Nanobody against Immunity protein 35: substitutions at the modelled interface

The target is Immunity protein 35 from Pseudonocardiaceae, possibly a single domain of it. The binder is a nanobody of 126 residues. Every verdict on binding below comes from a predicted score for the interface, and the structures are modelled too; nothing was measured.

Target sequence: MTCSDDHPSANGHAPATPDPELLNELAAIAHEDRPRLFAIYGTYRRDPHAPVLGWGIEFPTGGTLYRSAYDRAIHSADSAERVLEVHSLIGHVQLAWLDT

Starting design: EVQLVESGGGLVQPGGSLRLSCAASGRTDDIDAMAWFRQAPGQEREFVAGIGWFEDNTLYADSVRGRFTNSRDNSKNTLYLQMNSLRAEDTAVYYCAALNFAHGGNLDLREVVIYWGQGTLVTVSS

The predicted pose of the binder on its target:
Amino acid sequence: MTCSDDHPSANGHAPATPDPELLNELAAIAHEDRPRLFAIYGTYRRDPHAPVLGWGIEFPTGGTLYRSAYDRAIHSADSAERVLEVHSLIGHVQLAWLDT
Amino acid sequence: EVQLVESGGGLVQPGGSLRLSCAASGRTDDIDAMAWFRQAPGQEREFVAGIGWFEDNTLYADSVRGRFTNSRDNSKNTLYLQMNSLRAEDTAVYYCAALNFAHGGNLDLREVVIYWGQGTLVTVSS
């Protein structure tokens, strides 16, 4: 049986120090649950010389952020597939996952 | 400029069907897609169904998928929404809309509407 406790100093609120086991655990979670990077690319159905291009991230727990190459706004969606579906309405577009 | 005129709204019983029409007239150079939106009292206008201007590709809200069908008659420049298996929660004013994706990126299709119709009321009630 092992027991390990963190105890603050006896004179009240000592400066908090990082718990190294918690930090290691959070670093592992951050890596394991990191979002996936993707791109949407293609051309408008209206004009095959007009580009559709943008990038997003999809979180493994749900939710997606997306930004067009030609607009500063960041948009949210339920998934990368939803981003693809919306842009496929007006363009001939593909989705590519860009993670290494 | 484009004018959009909806028709076909009315009163229908639950489980019934209606077909909405939207006639587009004027200069359509800037249109990428057409769509139907709806607005119930006290609610924001919400996307229902979209169809491409140049090809018959479609997109549906989850709440209507399998019950509603978008189609287009290119000879008459007219958009249709066939609504089947209607429910009380489908009661709303339905708006025809023309969309233009100037820069891409938008996922809230209300933000890319360039022309709205006047709306047509659909009431589903027993």

Residues are numbered sequentially along each chain. In the starting model, all three binding loops (CDRs) of the nanobody met the target. In CDR1, Asp32 formed a salt bridge with the target's Arg46 and also lay against Ile90, while Ala33 rested on Leu89. In CDR2, Phe54 covered Arg46, Glu55 paired with Arg45 and hydrogen-bonded to His92, Asn57 reached the backbone of Ser88 and Leu89, and Leu59 sat on Glu85 and Val86. CDR3 supplied Phe101 against Val86 and Ile90, His103 against Tyr70, and Leu107 in a pocket formed by His75, Ala77, Val83 and Val86. The surface thus offered two arginines beside a greasy helix, with a polar and aromatic edge under CDR3. Each candidate below was built on the incumbent, meaning the best design so far.

Candidate 1 carried G50A/G52S/F54Y, all in CDR2. Both glycines only brushed the target's Leu89, and Phe54 lay on Arg46. The modelled interaction got stronger, and the candidate became the incumbent. Ala50 now packed against Leu89, the Ser52 side chain hydrogen-bonded to the backbone of Leu89, and Tyr54 covered both Arg45 and Arg46. Asn57 exchanged its contacts with Ser88 and Leu89 for a hydrogen bond to Arg45. The small side chains probably filled space that glycine had left empty, though the three substitutions were not separated.

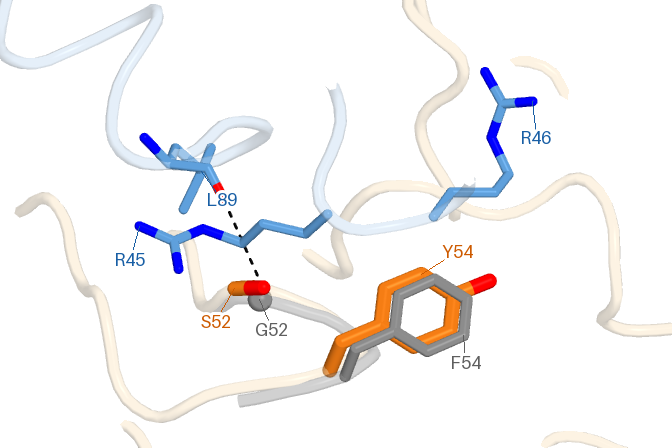
Close-up of F54Y and G52S, with the old side chains in gray, the new ones in orange and the target's Arg45, Arg46 and Leu89 in blue. Only one of the repeated predictions is pictured each time, with dashes for its possible hydrogen bonds; the text follows the consensus of the predictions, so the two can differ.

Candidate 2 combined Y54G in CDR2 with L107V in CDR3. Tyr54 had been lying on the target's Arg45 and Arg46, and Leu107 on His75, Ala77, Val83 and Val86. This one ranked better and replaced the incumbent. Gly54 had no lasting contact and Val107 kept only Ala77. Elsewhere, Asp32 gained hydrogen bonds to Tyr44 and, through its backbone, to Arg45, and the backbone of Trp53 also bonded to Arg45. Against that, Ala33 left Leu89, and Glu55 and Asn57 lost their polar links to Arg45. The contacts do not clearly explain the gain.

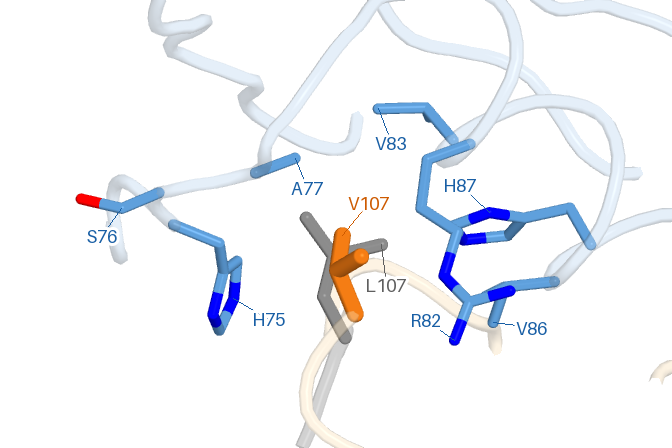
Close-up of L107V beside the target's His75, Ala77, Val83 and Val86.

Candidate 3 was the single substitution L109W, near the end of CDR3, where Leu109 rested on the target's Val86. The modelled interface deteriorated badly, so the incumbent stayed. Trp109 touched Leu89 as well as Val86, and Ala33 and Asn57 regained contacts with Leu89 and Arg45. Asp32, however, lost its packing and hydrogen bond to Tyr44 and its backbone bond to Arg45. The much larger ring may have pushed the neighbouring loops out of place.

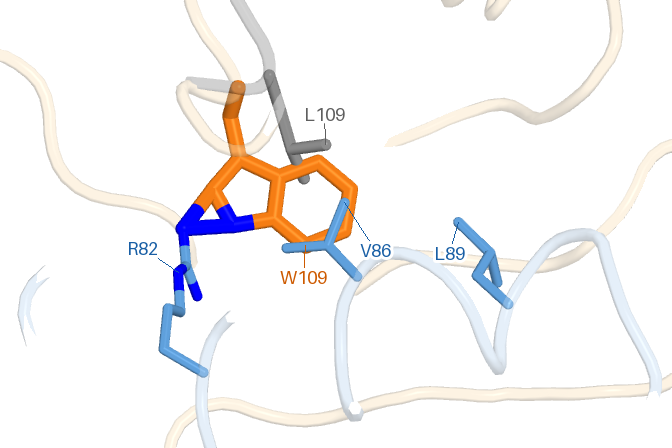
Close-up of L109W with the target's Arg82, Val86 and Leu89.

Candidate 4 joined S52G/E55G in CDR2 with V107L in CDR3. In the incumbent, Ser52 packed on the target's Leu89, Glu55 packed on Arg45 and hydrogen-bonded to His92, and Val107 sat on Ala77. The candidate ranked far lower and was dropped. Gly52 only grazed Leu89 and Gly55 reached nothing, while Leu107 again spread over His75, Ala77, Val83 and Val86. Losing an acidic side chain beside Arg45 is a plausible cause, but the set does not show which substitution did the harm.

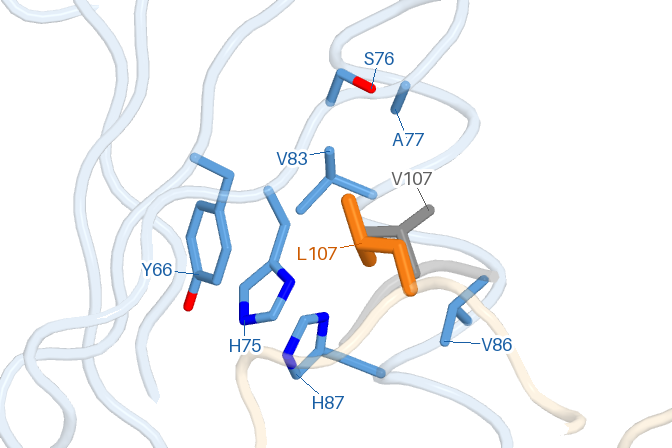
Close-up of V107L, from the candidate with S52G and E55G, beside the target's His75, Ala77, Val83 and Val86.

Candidate 5 tested H103W alone. His103, in the middle of CDR3, had been resting on the target's Tyr70. The substitution was predicted to improve binding, and the design became the new incumbent. Trp103 packed on Tyr44, Ala50 and Tyr70 of the target, and its backbone hydrogen-bonded to Tyr44 and Ser68. Ala33 returned to Leu89, and Glu55 and Asn57 reconnected with Arg45, at the cost of hydrogen bonds from Asp32 and Trp53. The broad aromatic face of tryptophan likely suited this tyrosine-lined patch better than the smaller, more polar histidine.

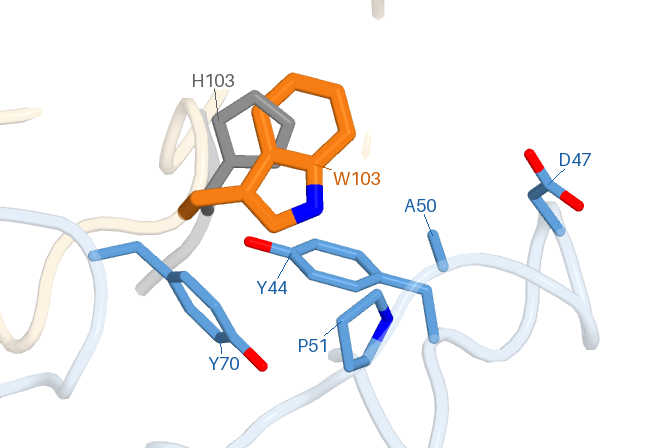
Close-up of H103W with the target's Tyr44, Ala50, Pro51 and Tyr70.

Candidate 6 replaced two neighbouring CDR3 glycines, G104H/G105D. Gly104 skimmed the target's Tyr44, Ser68, Asp71 and His87; Gly105 lay lightly along Tyr66, Ser68, Asp71, His75 and His87. Binding was predicted to be severely impaired, and the incumbent was kept. The model gave no dependable placement, so no new contacts can be described. Side chains where there had been none probably crowded a close approach.

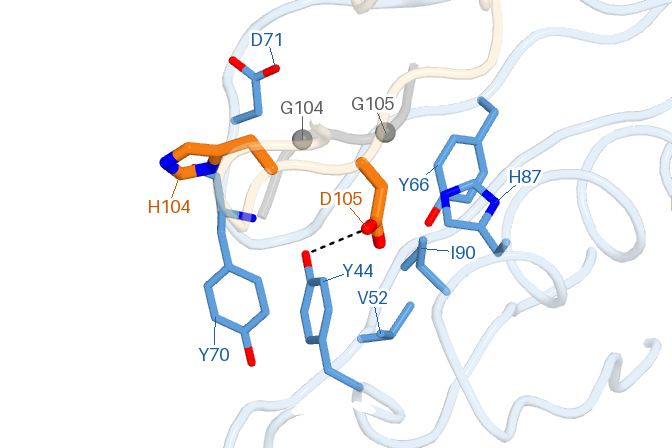
Close-up of G104H and G105D, with the target's Tyr44, Tyr66, Asp71 and His87 among the residues drawn.

Candidate 7 carried A50G/W103H/V107L. The binder's Ala50 packed on the target's Leu89, Trp103 on Tyr44, Ala50 and Tyr70, and Val107 on Ala77. The modelled interaction got much weaker, leaving the incumbent in place. Gly50 and His103 made only glancing contacts, and the backbone bonds at position 103 disappeared. Leu107 spread over His75, Val83 and Val86, yet Phe101 came off Val86. A few contacts appeared elsewhere, including one from Asn57 to Ser88. Loss of the large aromatic surface at 103 may have contributed, but the three effects are mixed.

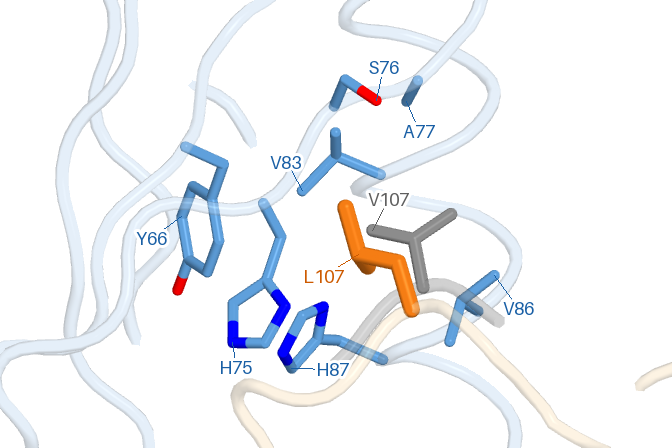
Close-up of V107L, from the candidate with A50G and W103H, beside the target's His75, Ala77, Val83 and Val86.

Candidate 8 paired D32S in CDR1 with S52R in CDR2. Asp32 held a salt bridge with the target's Arg46 and touched Tyr44 and Ile90, while Ser52 packed on Leu89. It ranked far worse and was not carried forward. Neither new side chain could be placed with any confidence. Both substitutions made the binder more positive near an arginine-rich stretch, which is a reasonable explanation for the pair.

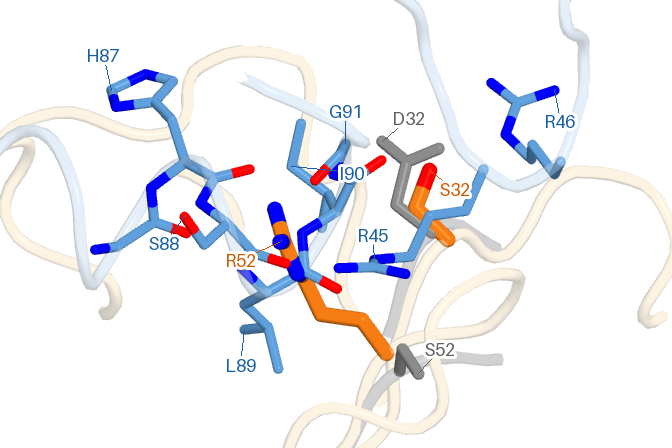
Close-up of D32S and S52R, laid onto the earlier design's pose, with the target's Arg46 and Leu89 among the residues drawn.

Candidate 9 had E55Y in CDR2 and E111N in CDR3. Glu55 formed a salt bridge with the target's Arg45, and Glu111 merely skirted His75. The modelled interface deteriorated sharply, and the incumbent held. Tyr55 still packed on Arg45 and its side chain hydrogen-bonded to that residue's backbone, but Asn111 found no lasting partner. Phe101 also left His87, and the backbone of Trp103 lost its bond to Tyr44. The missing negative charge opposite Arg45 is the likeliest reason, although E111N was never tried alone.

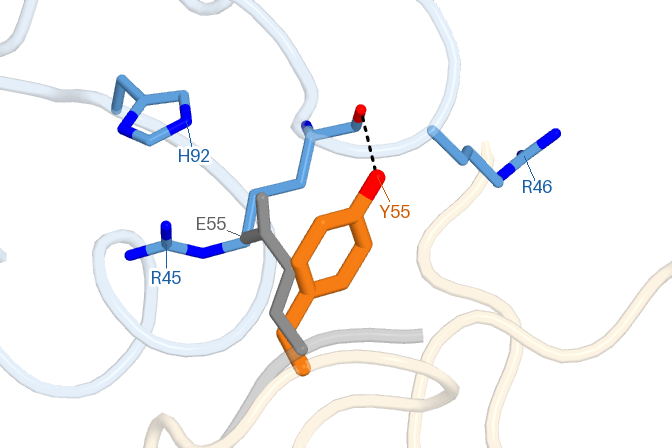
Close-up of E55Y with the target's Arg45, Arg46 and His92.

Candidate 10 changed only G105N. Gly105 lay close to the target's Tyr66, Ser68, Asp71, His75 and His87 without packing firmly on any of them. The substitution was predicted to impair binding greatly, so the incumbent remained. Asn105 made similarly light contacts, without Tyr66. Meanwhile Trp103 lost both its packing and its backbone bond to Tyr44, and Phe101 lost His87. New contacts from Asp29, Leu59 and Val107 did not make up for this. Even a modest side chain here seems to have been too bulky for the loop to keep its fit.

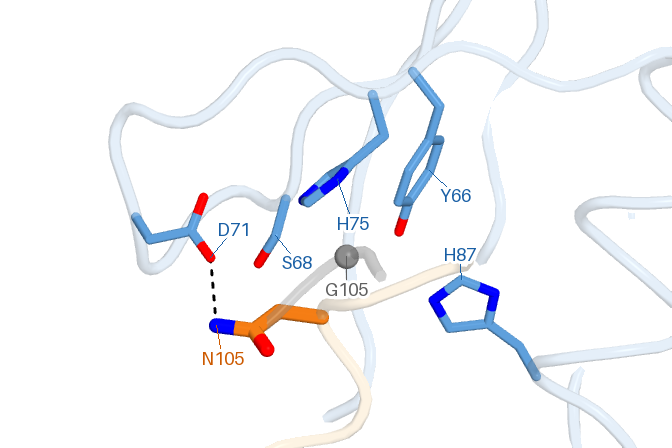
Close-up of G105N with the target's Tyr66, Ser68, Asp71, His75 and His87.

Candidate 11 combined D30W in CDR1 with S52M/L59E in CDR2. Asp30 came near the target's Arg46, Ser52 packed on Leu89, and Leu59 lay on Glu85 and Val86. The modelled interaction became far weaker, and the incumbent was retained. The new side chains had no trustworthy position in the model. Glu59 would have placed a negative charge near Glu85, a probable handicap, but the effects of the three cannot be divided.

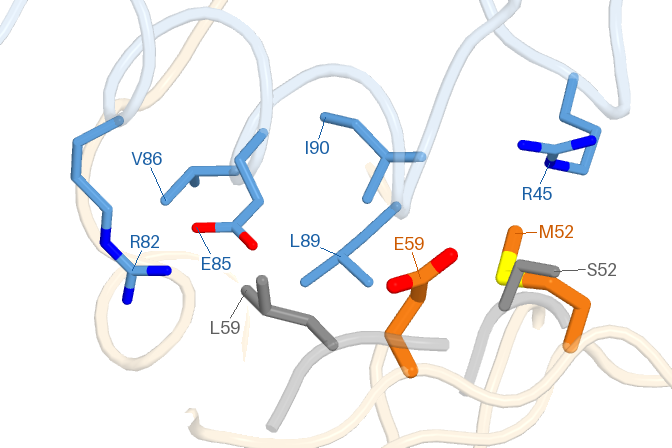
Close-up of L59E and S52M, with the target's Glu85, Val86 and Leu89 among the residues drawn.

Candidate 12 carried N57G/L59Q in CDR2 and F101V in CDR3. Asn57 hydrogen-bonded to the target's Arg45, Leu59 covered Glu85 and Val86, and Phe101 packed on Val86, His87 and Ile90. This candidate ranked much lower, and the incumbent stood. Again the model did not settle where the new residues belonged. All three substitutions gave up either size or greasy character, which may explain the fall, though not which mattered most.

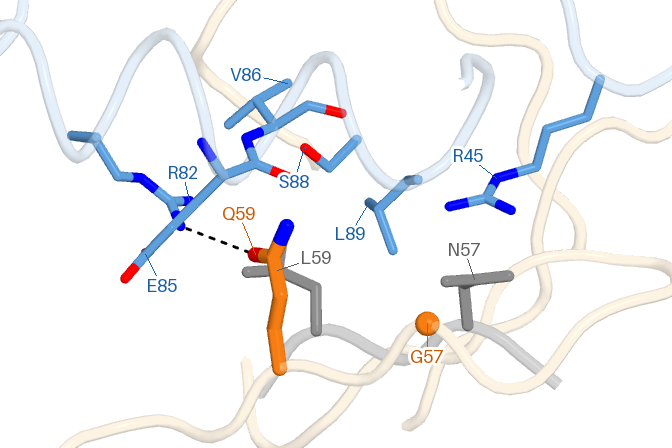
Close-up of L59Q and N57G, with the target's Arg45, Glu85 and Val86 among the residues drawn.

Candidate 13 brought together I51L in CDR2 and G104N/N106I in CDR3. Ile51 brushed the target's Leu89, Gly104 grazed Tyr44, Ser68, Asp71 and His87, and Asn106 packed on His75. The modelled interface worsened by a wide margin; nothing was carried forward. Leu51 lost touch with the target, Asn104 brushed Ser68 and Asp71, and Ile106 made slight contact with His75, Val86 and His87. Backbone bonds to Arg46 appeared in CDR1, but Asp32 no longer packed on Tyr44 or Arg46, nor Ala33 on Leu89. The contacts cannot say which substitution was responsible.

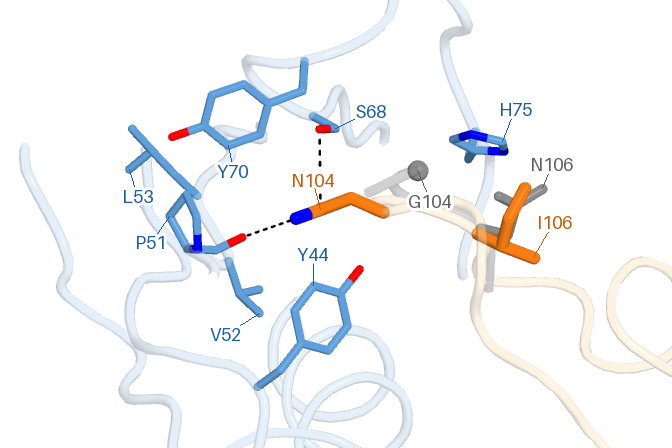
Close-up of G104N and N106I, with the target's Tyr44, Ser68 and His75 among the residues drawn.

Candidate 14 paired D32R in CDR1 with F101Y in CDR3. Asp32 was the salt-bridge partner of the target's Arg46, and Phe101 covered Val86, His87 and Ile90. The pair was predicted to impair binding heavily, and the incumbent was unchanged. Arg32 now lay against Arg46 with the same charge, and Tyr101 only skimmed Tyr44 and Ile90. Ala33 and Asn57 lost their packing, and Trp103 moved from Tyr44 to Val86. Repulsion between the two arginines is a likely factor, with the share of F101Y unknown.

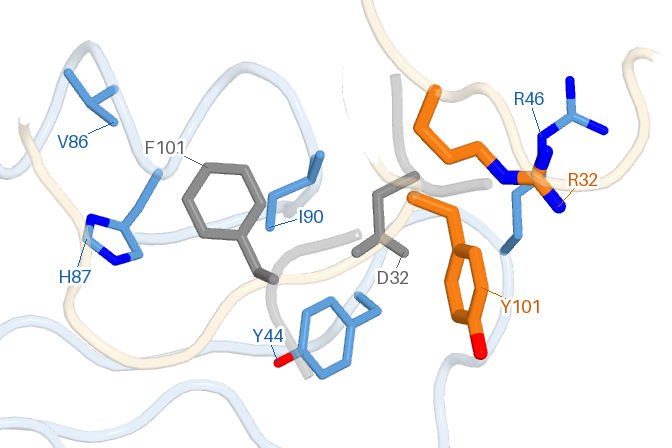
Close-up of D32R and F101Y with the target's Tyr44, Arg46, Val86, His87 and Ile90.

Candidate 15 was V107L by itself. Val107 packed on the target's Ala77. It ranked far worse, and the incumbent was kept. Leu107 reached Tyr66, His75, Val83 and Val86, more residues than valine had touched. At the same time Asp32 came off Tyr44, Asn57 off Arg45 and Phe101 off His87. The longer side chain may have gained its own contacts by disturbing the rest of the interface.

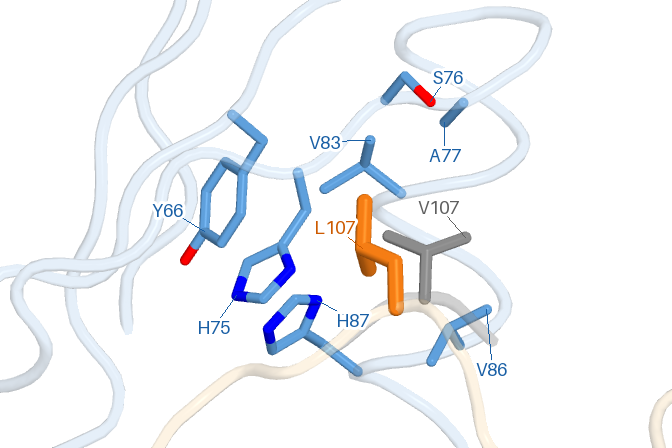
Close-up of V107L with the target's Tyr66, His75, Ala77, Val83 and Val86.

Candidate 16 was L59Y in CDR2, where Leu59 sat on the target's Glu85 and Val86. The modelled interaction weakened greatly, and the substitution was rejected. Tyr59 kept both contacts and added Arg82 and Leu89, and Asp62 formed a salt bridge with Arg82. However, Asp32 lost its packing on Tyr44 and Arg46, and Ala33 left Leu89. The bulkier ring probably shifted CDR1 away from its place.

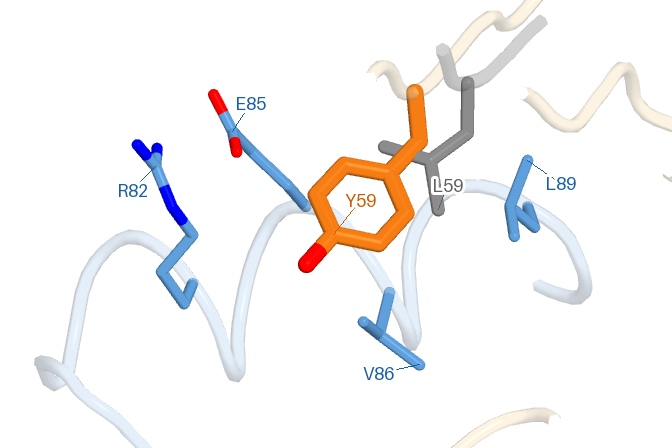
Close-up of L59Y with the target's Arg82, Glu85, Val86 and Leu89.

The best design overall was candidate 5, which ranked far higher than the starting design. It differs from the start by G50A/G52S/F54G/H103W/L107V.

Final design: EVQLVESGGGLVQPGGSLRLSCAASGRTDDIDAMAWFRQAPGQEREFVAAISWGEDNTLYADSVRGRFTNSRDNSKNTLYLQMNSLRAEDTAVYYCAALNFAWGGNVDLREVVIYWGQGTLVTVSS

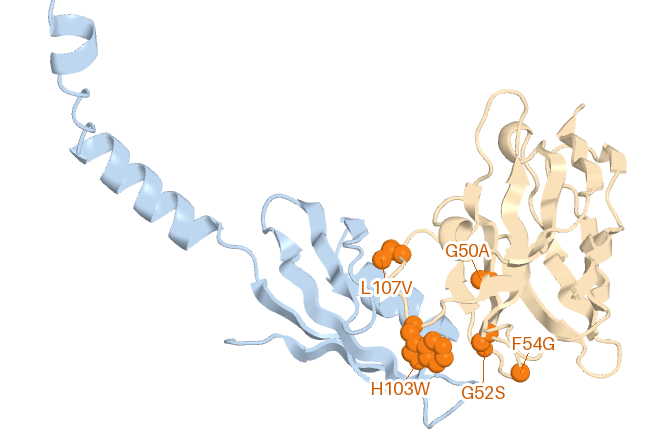
The whole final complex, with the target in pale blue, the binder in pale orange and the side chains that differ from the start as orange spheres.

What the predictions favor for this target is acidic side chains facing its two loop arginines: Asp32 toward Arg46 and Glu55 toward Arg45. Every replacement tried at either position ranked far worse, though always alongside other substitutions. Against the helix, they favor leucine at 59 and phenylalanine at 101. Tyrosine at 59 failed alone; the evidence at 101 comes only from combinations. Small residues at 50 and 52 suit the space by Leu89, again with the doubt that they arrived together.

In CDR3, the clearest single gain was tryptophan at 103, lying over Tyr44, Ala50 and Tyr70. Valine at 107 was favored over leucine once that tryptophan was in place. Gly105 is best left bare, since asparagine alone was costly, and Gly104 probably is too. The main things to avoid are positive charge near Arg45 and Arg46, added bulk at 105, 107 or 109, and judging a substitution by its own contacts alone: leucine at 107 and tyrosine at 59 both touched more of the target, yet the predicted interface was much worse.